# Side-chain replacements in a minibinder against an EAL domain-containing protein

The target was an EAL domain-containing protein from Diaphorobacter sp. LR2014-1.

Target sequence: MSPHCEQAFPDGGRLASEQVRNRAEMERDLGEALRRRQFLLHYQPQFCLQTGSMKGVEALIRWQHPYRGMVPPGDFIKIAEEGDLIHQIGDWVLLEAARQARKWINMGRNIKVLLP

Starting binder sequence: SLPVDLVEWYAKSKNRKDAIKFLRKVYDNAKEKIKNDPDLTPEKKKQLIEQVKEMVENAIKKIERMAKRQQ

Computed backbone of the complex, before any changes:
């Protein structure tokens, strides 16, 4: 009957167990994300405060998961850091940003792409 | 905006020198892919290579700037 004996919700134990399971599931999904082309870049315009003109666009990575929806970077980057995935994702980000710049060049637009 | 910056992560890692080497290697690979792209004119190849170079140089500068602040 004591609060300790309830085990209905021991803070450290349950949260750690759920985080480990969620992390393992996320890590498996993340390992497939590059092969399954689940990453994309969003581009956020950057403006000069003095002139109001656009300086360029910042490339922001997003993970479009088939079941989780759009997964924010804060949820997956730490997992990627602990393995080799962070290097592979970084490589993909640069190449994808270059692909997008290629599209804009072909449209006659000179839009500077910035990595965050 | 974005809560995590891949470049920022590299700047904080123990392998900062390796991160810069990696970025230069990725630039070299991208440059070769652009040079061999059959769908680009020489002028567009040159323009795109310059944009990729700027992206990599800005990332390296950011890594070096963050390293200075930590020392």

All structures and effects on binding were computed, not measured, and each outcome reflects how a predicted interface scored.

## The binder's second and third helices

The first variant carried V26I in the binder's second helix. The starting design had no reliable placement on the target, so Val26 had no assignable contacts. The variant scored about level with its parent, the best design so far, and was not kept. An extra methyl group left the placement unresolved.

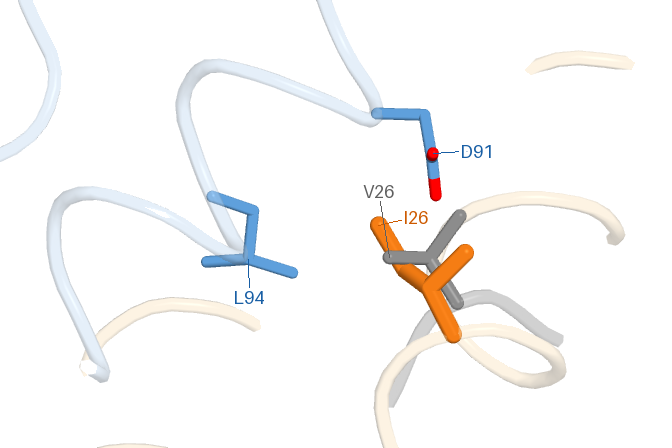
V26I beside target Asp91 and Leu94, with the old side chain in gray, the new one in orange and target residues in blue. Each close-up shows one of several predicted models, with close polar atoms joined by dashes; some don't hold up in repeat predictions, and the text doesn't count them.

L40K put a charge in the loop between the second and third helices, where Leu40 likewise had no defined partner. It scored below the parent. The complex remained uncertain and offered no structural explanation.

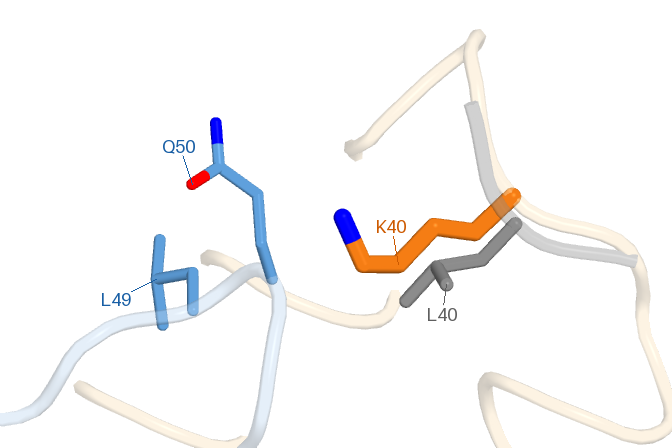
L40K with target Leu49 and Gln50.

K44I/M55W replaced two third-helix residues, neither with established contacts, by a branched and an aromatic side chain. This pair scored below the parent, and the added hydrophobic bulk produced no dependable binding mode.

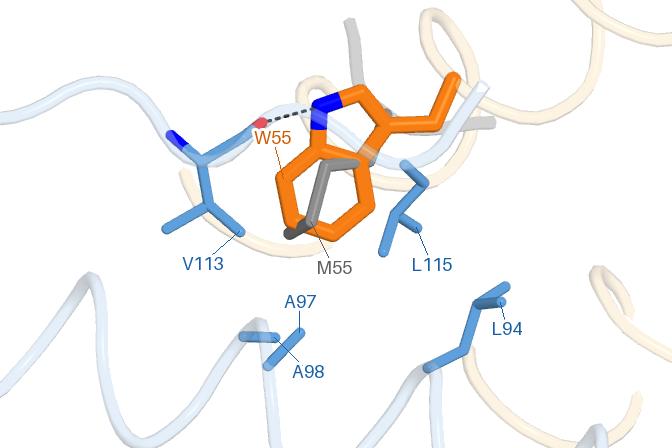
M55W with target Leu94, Ala97, Ala98, Val113 and Leu115.

F22M/D37S/L40F/Q47Y spanned both helices and the intervening loop, again at positions without known partners. The result fell below the parent. With neither design convincingly docked, the loss could not be traced to any one replacement.

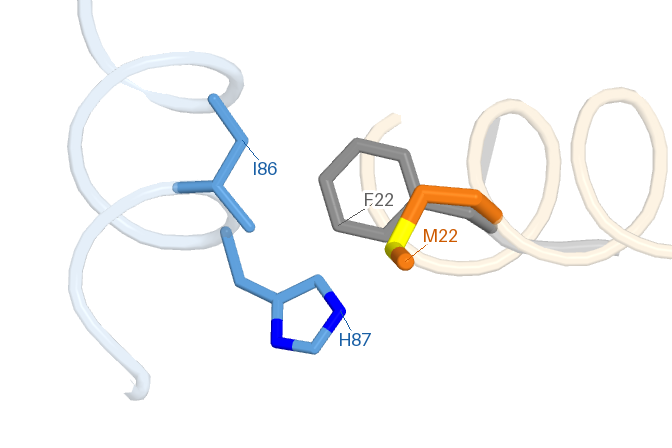
F22M with target Ile86 and His87.

Q51L/K62R altered the third helix, where the contacts of Gln51 and Lys62 were undefined. The variant scored far above the starting design and became the parent. The binder now had a well-defined position, with Leu51 against target Ala98, Ala101, Arg102 and Ile105, and Arg62 hydrogen-bonded to the backbone of target Leu115. Leucine plausibly suited this largely nonpolar patch better than a polar amide, while arginine offered longer reach and more hydrogen-bond donors than lysine. Their contributions were not separated.

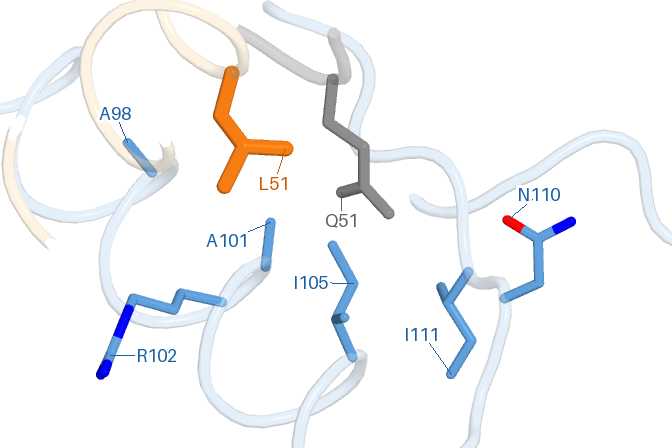
Q51L with target Ala98, Ala101, Arg102 and Ile105.

## The first helix and the surface near target Glu81

K14R/F22M changed binder Lys14, which lay against target Glu81 in a salt bridge, and binder Phe22, which touched target Ile86 and His87. It scored far below the new parent. Arg14 kept the salt bridge without the packing, Met22 reached only His87, and binder Ala59 lost contact with target Leu115. Preserving charge and hydrophobicity was apparently insufficient when side-chain shape changed.

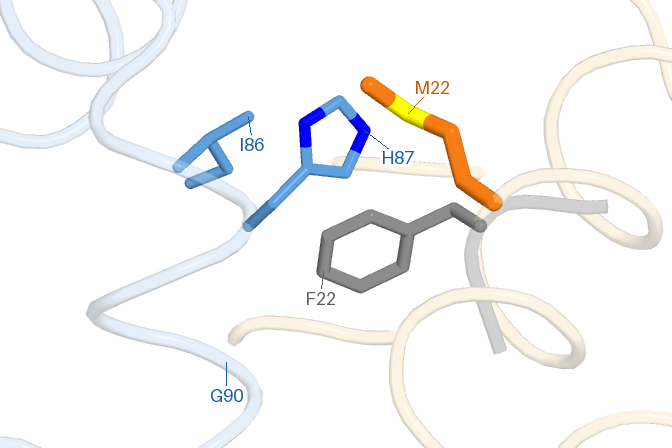
F22M with target Ile86, His87 and Gly90.

In V7A/Q47E, the outgoing Val7 shared a backbone hydrogen bond with target Pro116, and Gln47 rested on target Arg102 and hydrogen-bonded to it. The variant scored far below the parent. Ala7 and Glu47 only grazed those partners, and binder Leu48 separated from target Arg99. Since alanine retains the same backbone groups, the lost hydrogen bond suggested a shift of the chain, which either replacement might have caused.

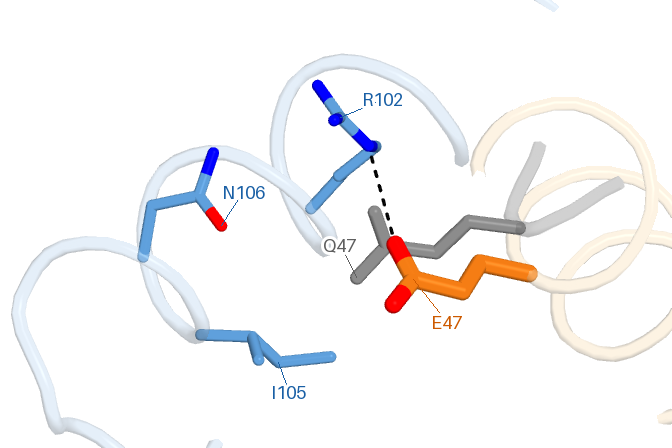
Q47E with target Arg102, Ile105 and Asn106.

L2Y/V7A/K14H/K33L combined a position without a consistent contact, Leu2, with three engaged ones. Val7 met target Pro116, Lys14 paired with target Glu81, and Lys33 bridged to target Asp91 while touching Leu95. This combination came in far below the parent and could no longer be placed reliably. Removing lysines that faced acidic residues may have contributed, although no replacement was isolated.

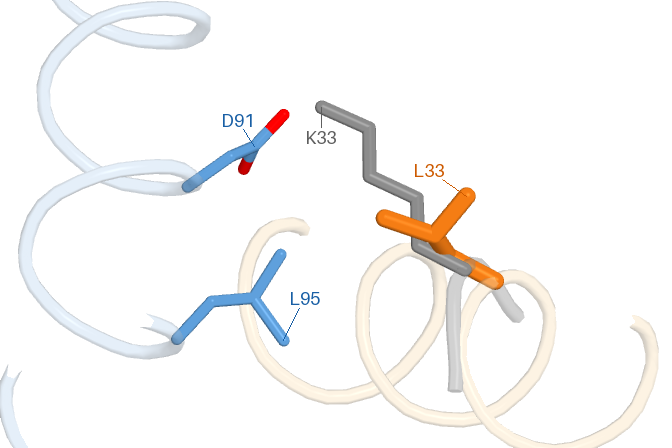
K33L with target Asp91 and Leu95.

Y10F removed only the hydroxyl of binder Tyr10, a residue that leaned on target Glu81. The score dropped far below the parent's. Phe10 held no persistent contact, suggesting that in this parent the hydroxyl helped seat the ring beside the polar glutamate.

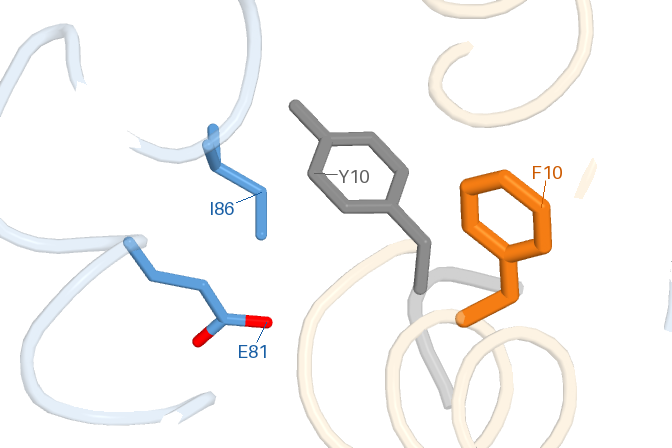
Y10F with target Glu81 and Ile86.

## The surface around target Leu94

M55I exchanged a third-helix methionine lying among target Leu94, Ala97, Ala98, Val113 and Leu115. It scored above the parent and was carried forward. Ile55 touched the same residues, so its stiffer, branched shape may have seated the binder differently. Indeed, binder Asp5, Val7 and Tyr10 gained packing with target Leu60, Leu115 and Ile86, respectively. Asp5 also drew away from the like charge of target Glu58, although Val7 lost its backbone hydrogen bond to target Pro116.

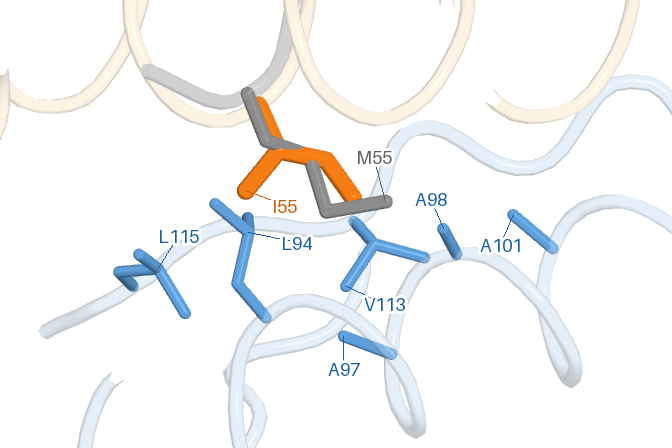
M55I with target Leu94, Ala97, Ala98, Val113 and Leu115.

The next variant was V26I/A30V/Q47E/V52A. Binder Val26 had touched target His87, Gly90 and Leu94, Ala30 had touched Leu94 and Leu95, Gln47 had hydrogen-bonded to Arg102, and Val52 had rested on Leu94. Scoring above the parent, the variant replaced it, with all four replacements retained.

Ile26 kept Gly90 and Leu94 but left His87, Val30 additionally reached target Asp91, Glu47 formed a salt bridge with Arg102, and Ala52 stayed on Leu94. Binder Lys14 gained packing with target Glu81, while Lys33 lost it with Leu95. Redistributed bulk around Leu94 and the new charge pair were both plausible causes. However, V26I alone had been neutral in the starting design and Q47E had belonged to a losing pair, so any benefit from them probably depended on context.

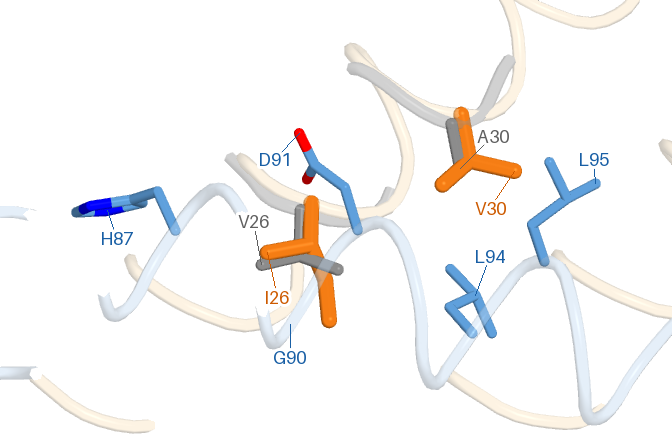
V26I and A30V with target His87, Gly90, Asp91, Leu94 and Leu95.

D5I/F22M/I26N/V30Y changed binder Asp5, which touched target Leu60 and Pro116 and hydrogen-bonded to the backbone of Ile61, together with second-helix residues covering the target from Ile86 to Leu95. It scored far below the parent, and no trustworthy complex emerged. Isoleucine cannot make a side-chain hydrogen bond, asparagine brought polarity toward Leu94, and tyrosine may have been too large for position 30. Any of these, or the loss of the Phe22 ring, could have mattered.

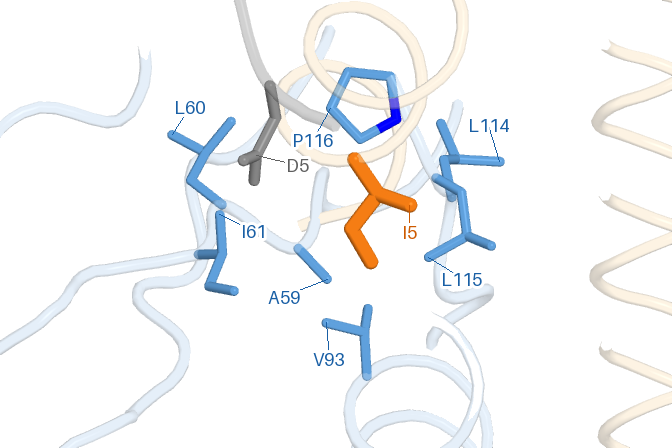
D5I with target Leu60, Ile61 and Pro116.

## The binder's N-terminal segment and the region of target Arg102

W9Q replaced a first-helix tryptophan that spanned target Ile77, Lys78 and Glu81. The variant scored below the parent. Gln9 retained only Ile77, and binder Val7 and Lys14 lost packing with target Leu115 and Glu81. Binder Tyr10 picked up Glu81, but Asp5 moved near target Glu58 again. The broad indole ring probably covered this surface and steadied the helix better than a small amide could.

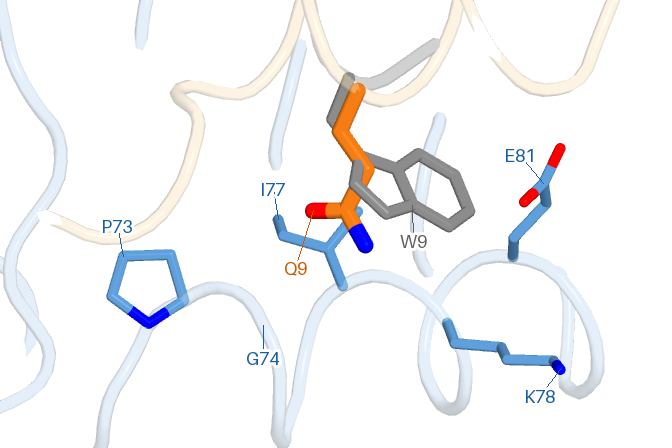
W9Q with target Ile77, Lys78 and Glu81.

D5S/L48V/L51K/I55Q shortened Asp5, the partner of the target's Ile61 backbone, and altered three third-helix residues. Leu48 had lain against target Ala98, Arg99 and Arg102, Leu51 against the patch from Ala98 to Ile105, and Ile55 between Leu94 and Leu115. The score was far below the parent's, and the binder's placement became uncertain. Putting a charge and an amide on nonpolar surface was a likely cause, though inseparable from the two shortened side chains.

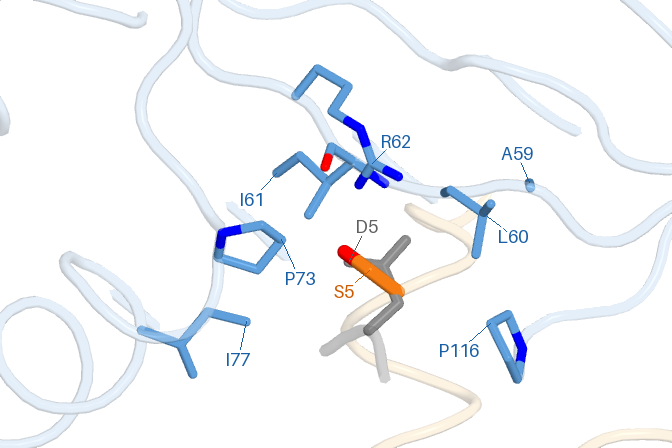
D5S with target Leu60, Ile61 and Pro116.

E8K/F22M/E47K/I55L reversed two charges and reshaped two hydrophobic residues. Binder Glu8 had shared a backbone hydrogen bond with target Pro116, Phe22 had covered Ile86 and His87, Glu47 had paired with Arg102, and Ile55 had occupied the patch beside Leu94. This variant scored below the parent. Leu55 preserved the contacts of isoleucine, but Lys8 had no lasting partner, Met22 lost Ile86, and Lys47 touched Arg102 without a salt bridge. Binder Leu6, Val7 and Trp9 also shed contacts, so the cost may have been spread over several sites.

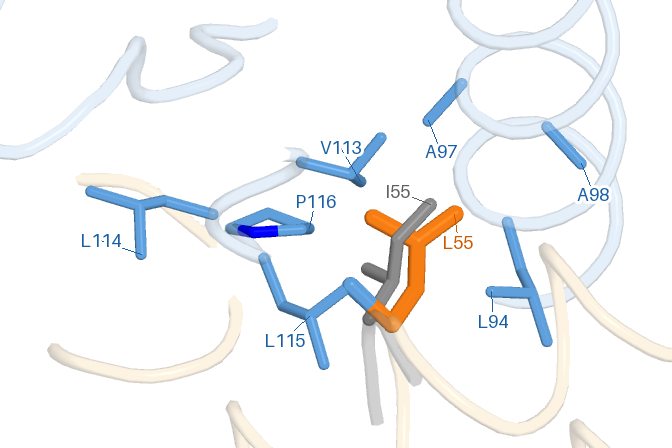
I55L with target Leu94, Ala97, Ala98, Val113 and Leu115.

K44E reversed the charge of binder Lys44, which lay against the similarly positive target Arg102. It scored about even with the parent and was not adopted. Glu44 formed a salt bridge with Arg102, but the bridge between binder Lys33 and target Asp91 disappeared, perhaps offsetting the gain.

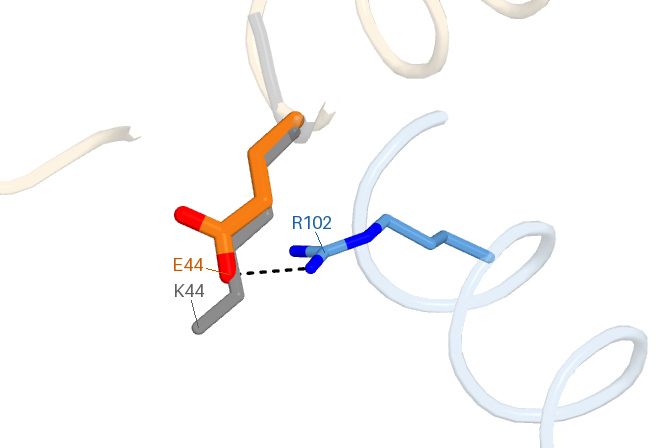
K44E with target Arg102.

D5E/W9Q lengthened the aspartate that met target Leu60, Ile61 and Pro116 and removed the tryptophan over Ile77, Lys78 and Glu81. The pair scored below the parent. Neither new residue maintained a contact, and binder Leu6, Val7 and Lys14 lost packing, although Ile26 gained target His87 and Asp91. Glutamate may have been too long for the hydrogen bond to Ile61, but W9Q alone had already lowered the score.

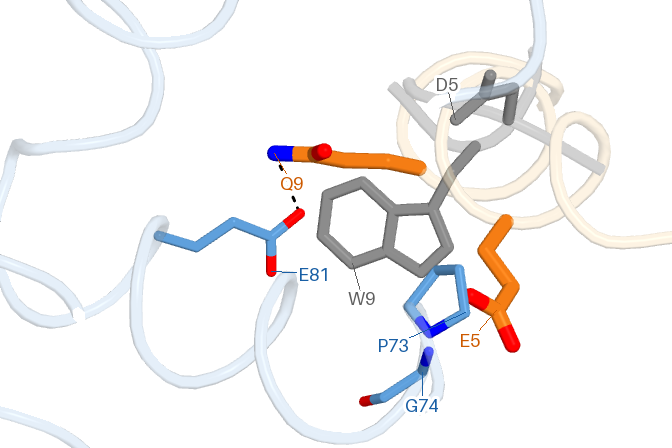
D5E and W9Q with target Pro73, Gly74 and Glu81.

W9Q/Y10F joined the same tryptophan replacement to one at Tyr10, which in this parent touched target Ile86. It scored below the parent. Gln9 again kept only target Ile77, Phe10 stayed on Ile86, and binder Asp5, Leu6 and Lys14 lost packing. The outcome resembled that of W9Q alone, suggesting that the hydroxyl mattered less once the ring lay against a nonpolar partner.

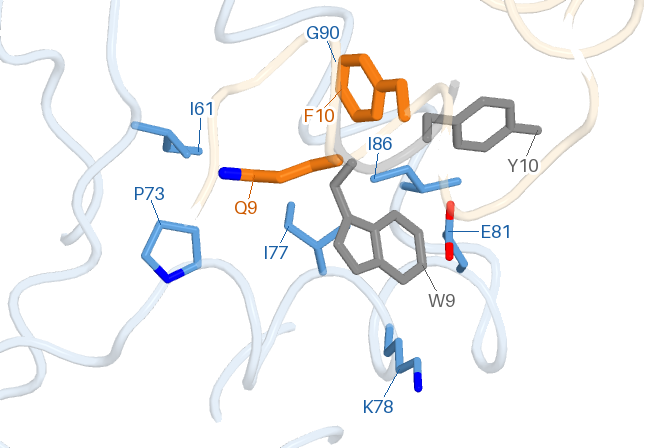
W9Q and Y10F with target Ile77, Lys78, Glu81 and Ile86.

## The interface as a whole

The best design carried V26I/A30V/Q47E/Q51L/V52A/M55I/K62R. It scored far above the starting design, and its interface was predicted with confidence.

Final binder sequence: SLPVDLVEWYAKSKNRKDAIKFLRKIYDNVKEKIKNDPDLTPEKKKELIELAKEIVENAIKRIERMAKRQQ

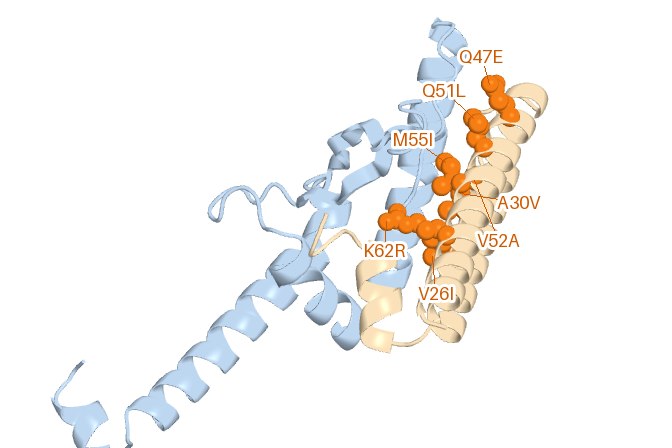
The final complex, with the target in pale blue, the binder in pale orange and side chains that differ from the start as orange spheres.

The predictions favored aliphatic side chains along the target helix from Leu94 to Ile105 and over neighbouring Val113 and Leu115. Binder Leu48, Leu51 and Ile55 covered this surface, with Ile26, Val30 and Ala52 gathered around target Leu94. Only isoleucine at position 55 was shown to help as a single replacement. A second region favored aromatic residues: binder Trp9 across target Ile77, Lys78 and Glu81, and Tyr10 and Phe22 at Ile86, although Phe22 was never replaced alone.

Around these patches, the favored design paired binder Lys14, Lys33, Glu47 and Arg62 with target Glu81, Asp91, Arg102 and Glu58, respectively, and held the target's Ile61 backbone with the short side chain of Asp5. A further acid beside Arg102 brought no predicted gain. The predictions argued against replacing Trp9 with a small polar residue or removing the Tyr10 hydroxyl. On the weaker evidence of combined replacements, they also disfavored methionine at binder position 22, polar residues at 26, 51 and 55, a bulky ring at 30, and changes to Asp5, Val7 or the salt-bridging lysines.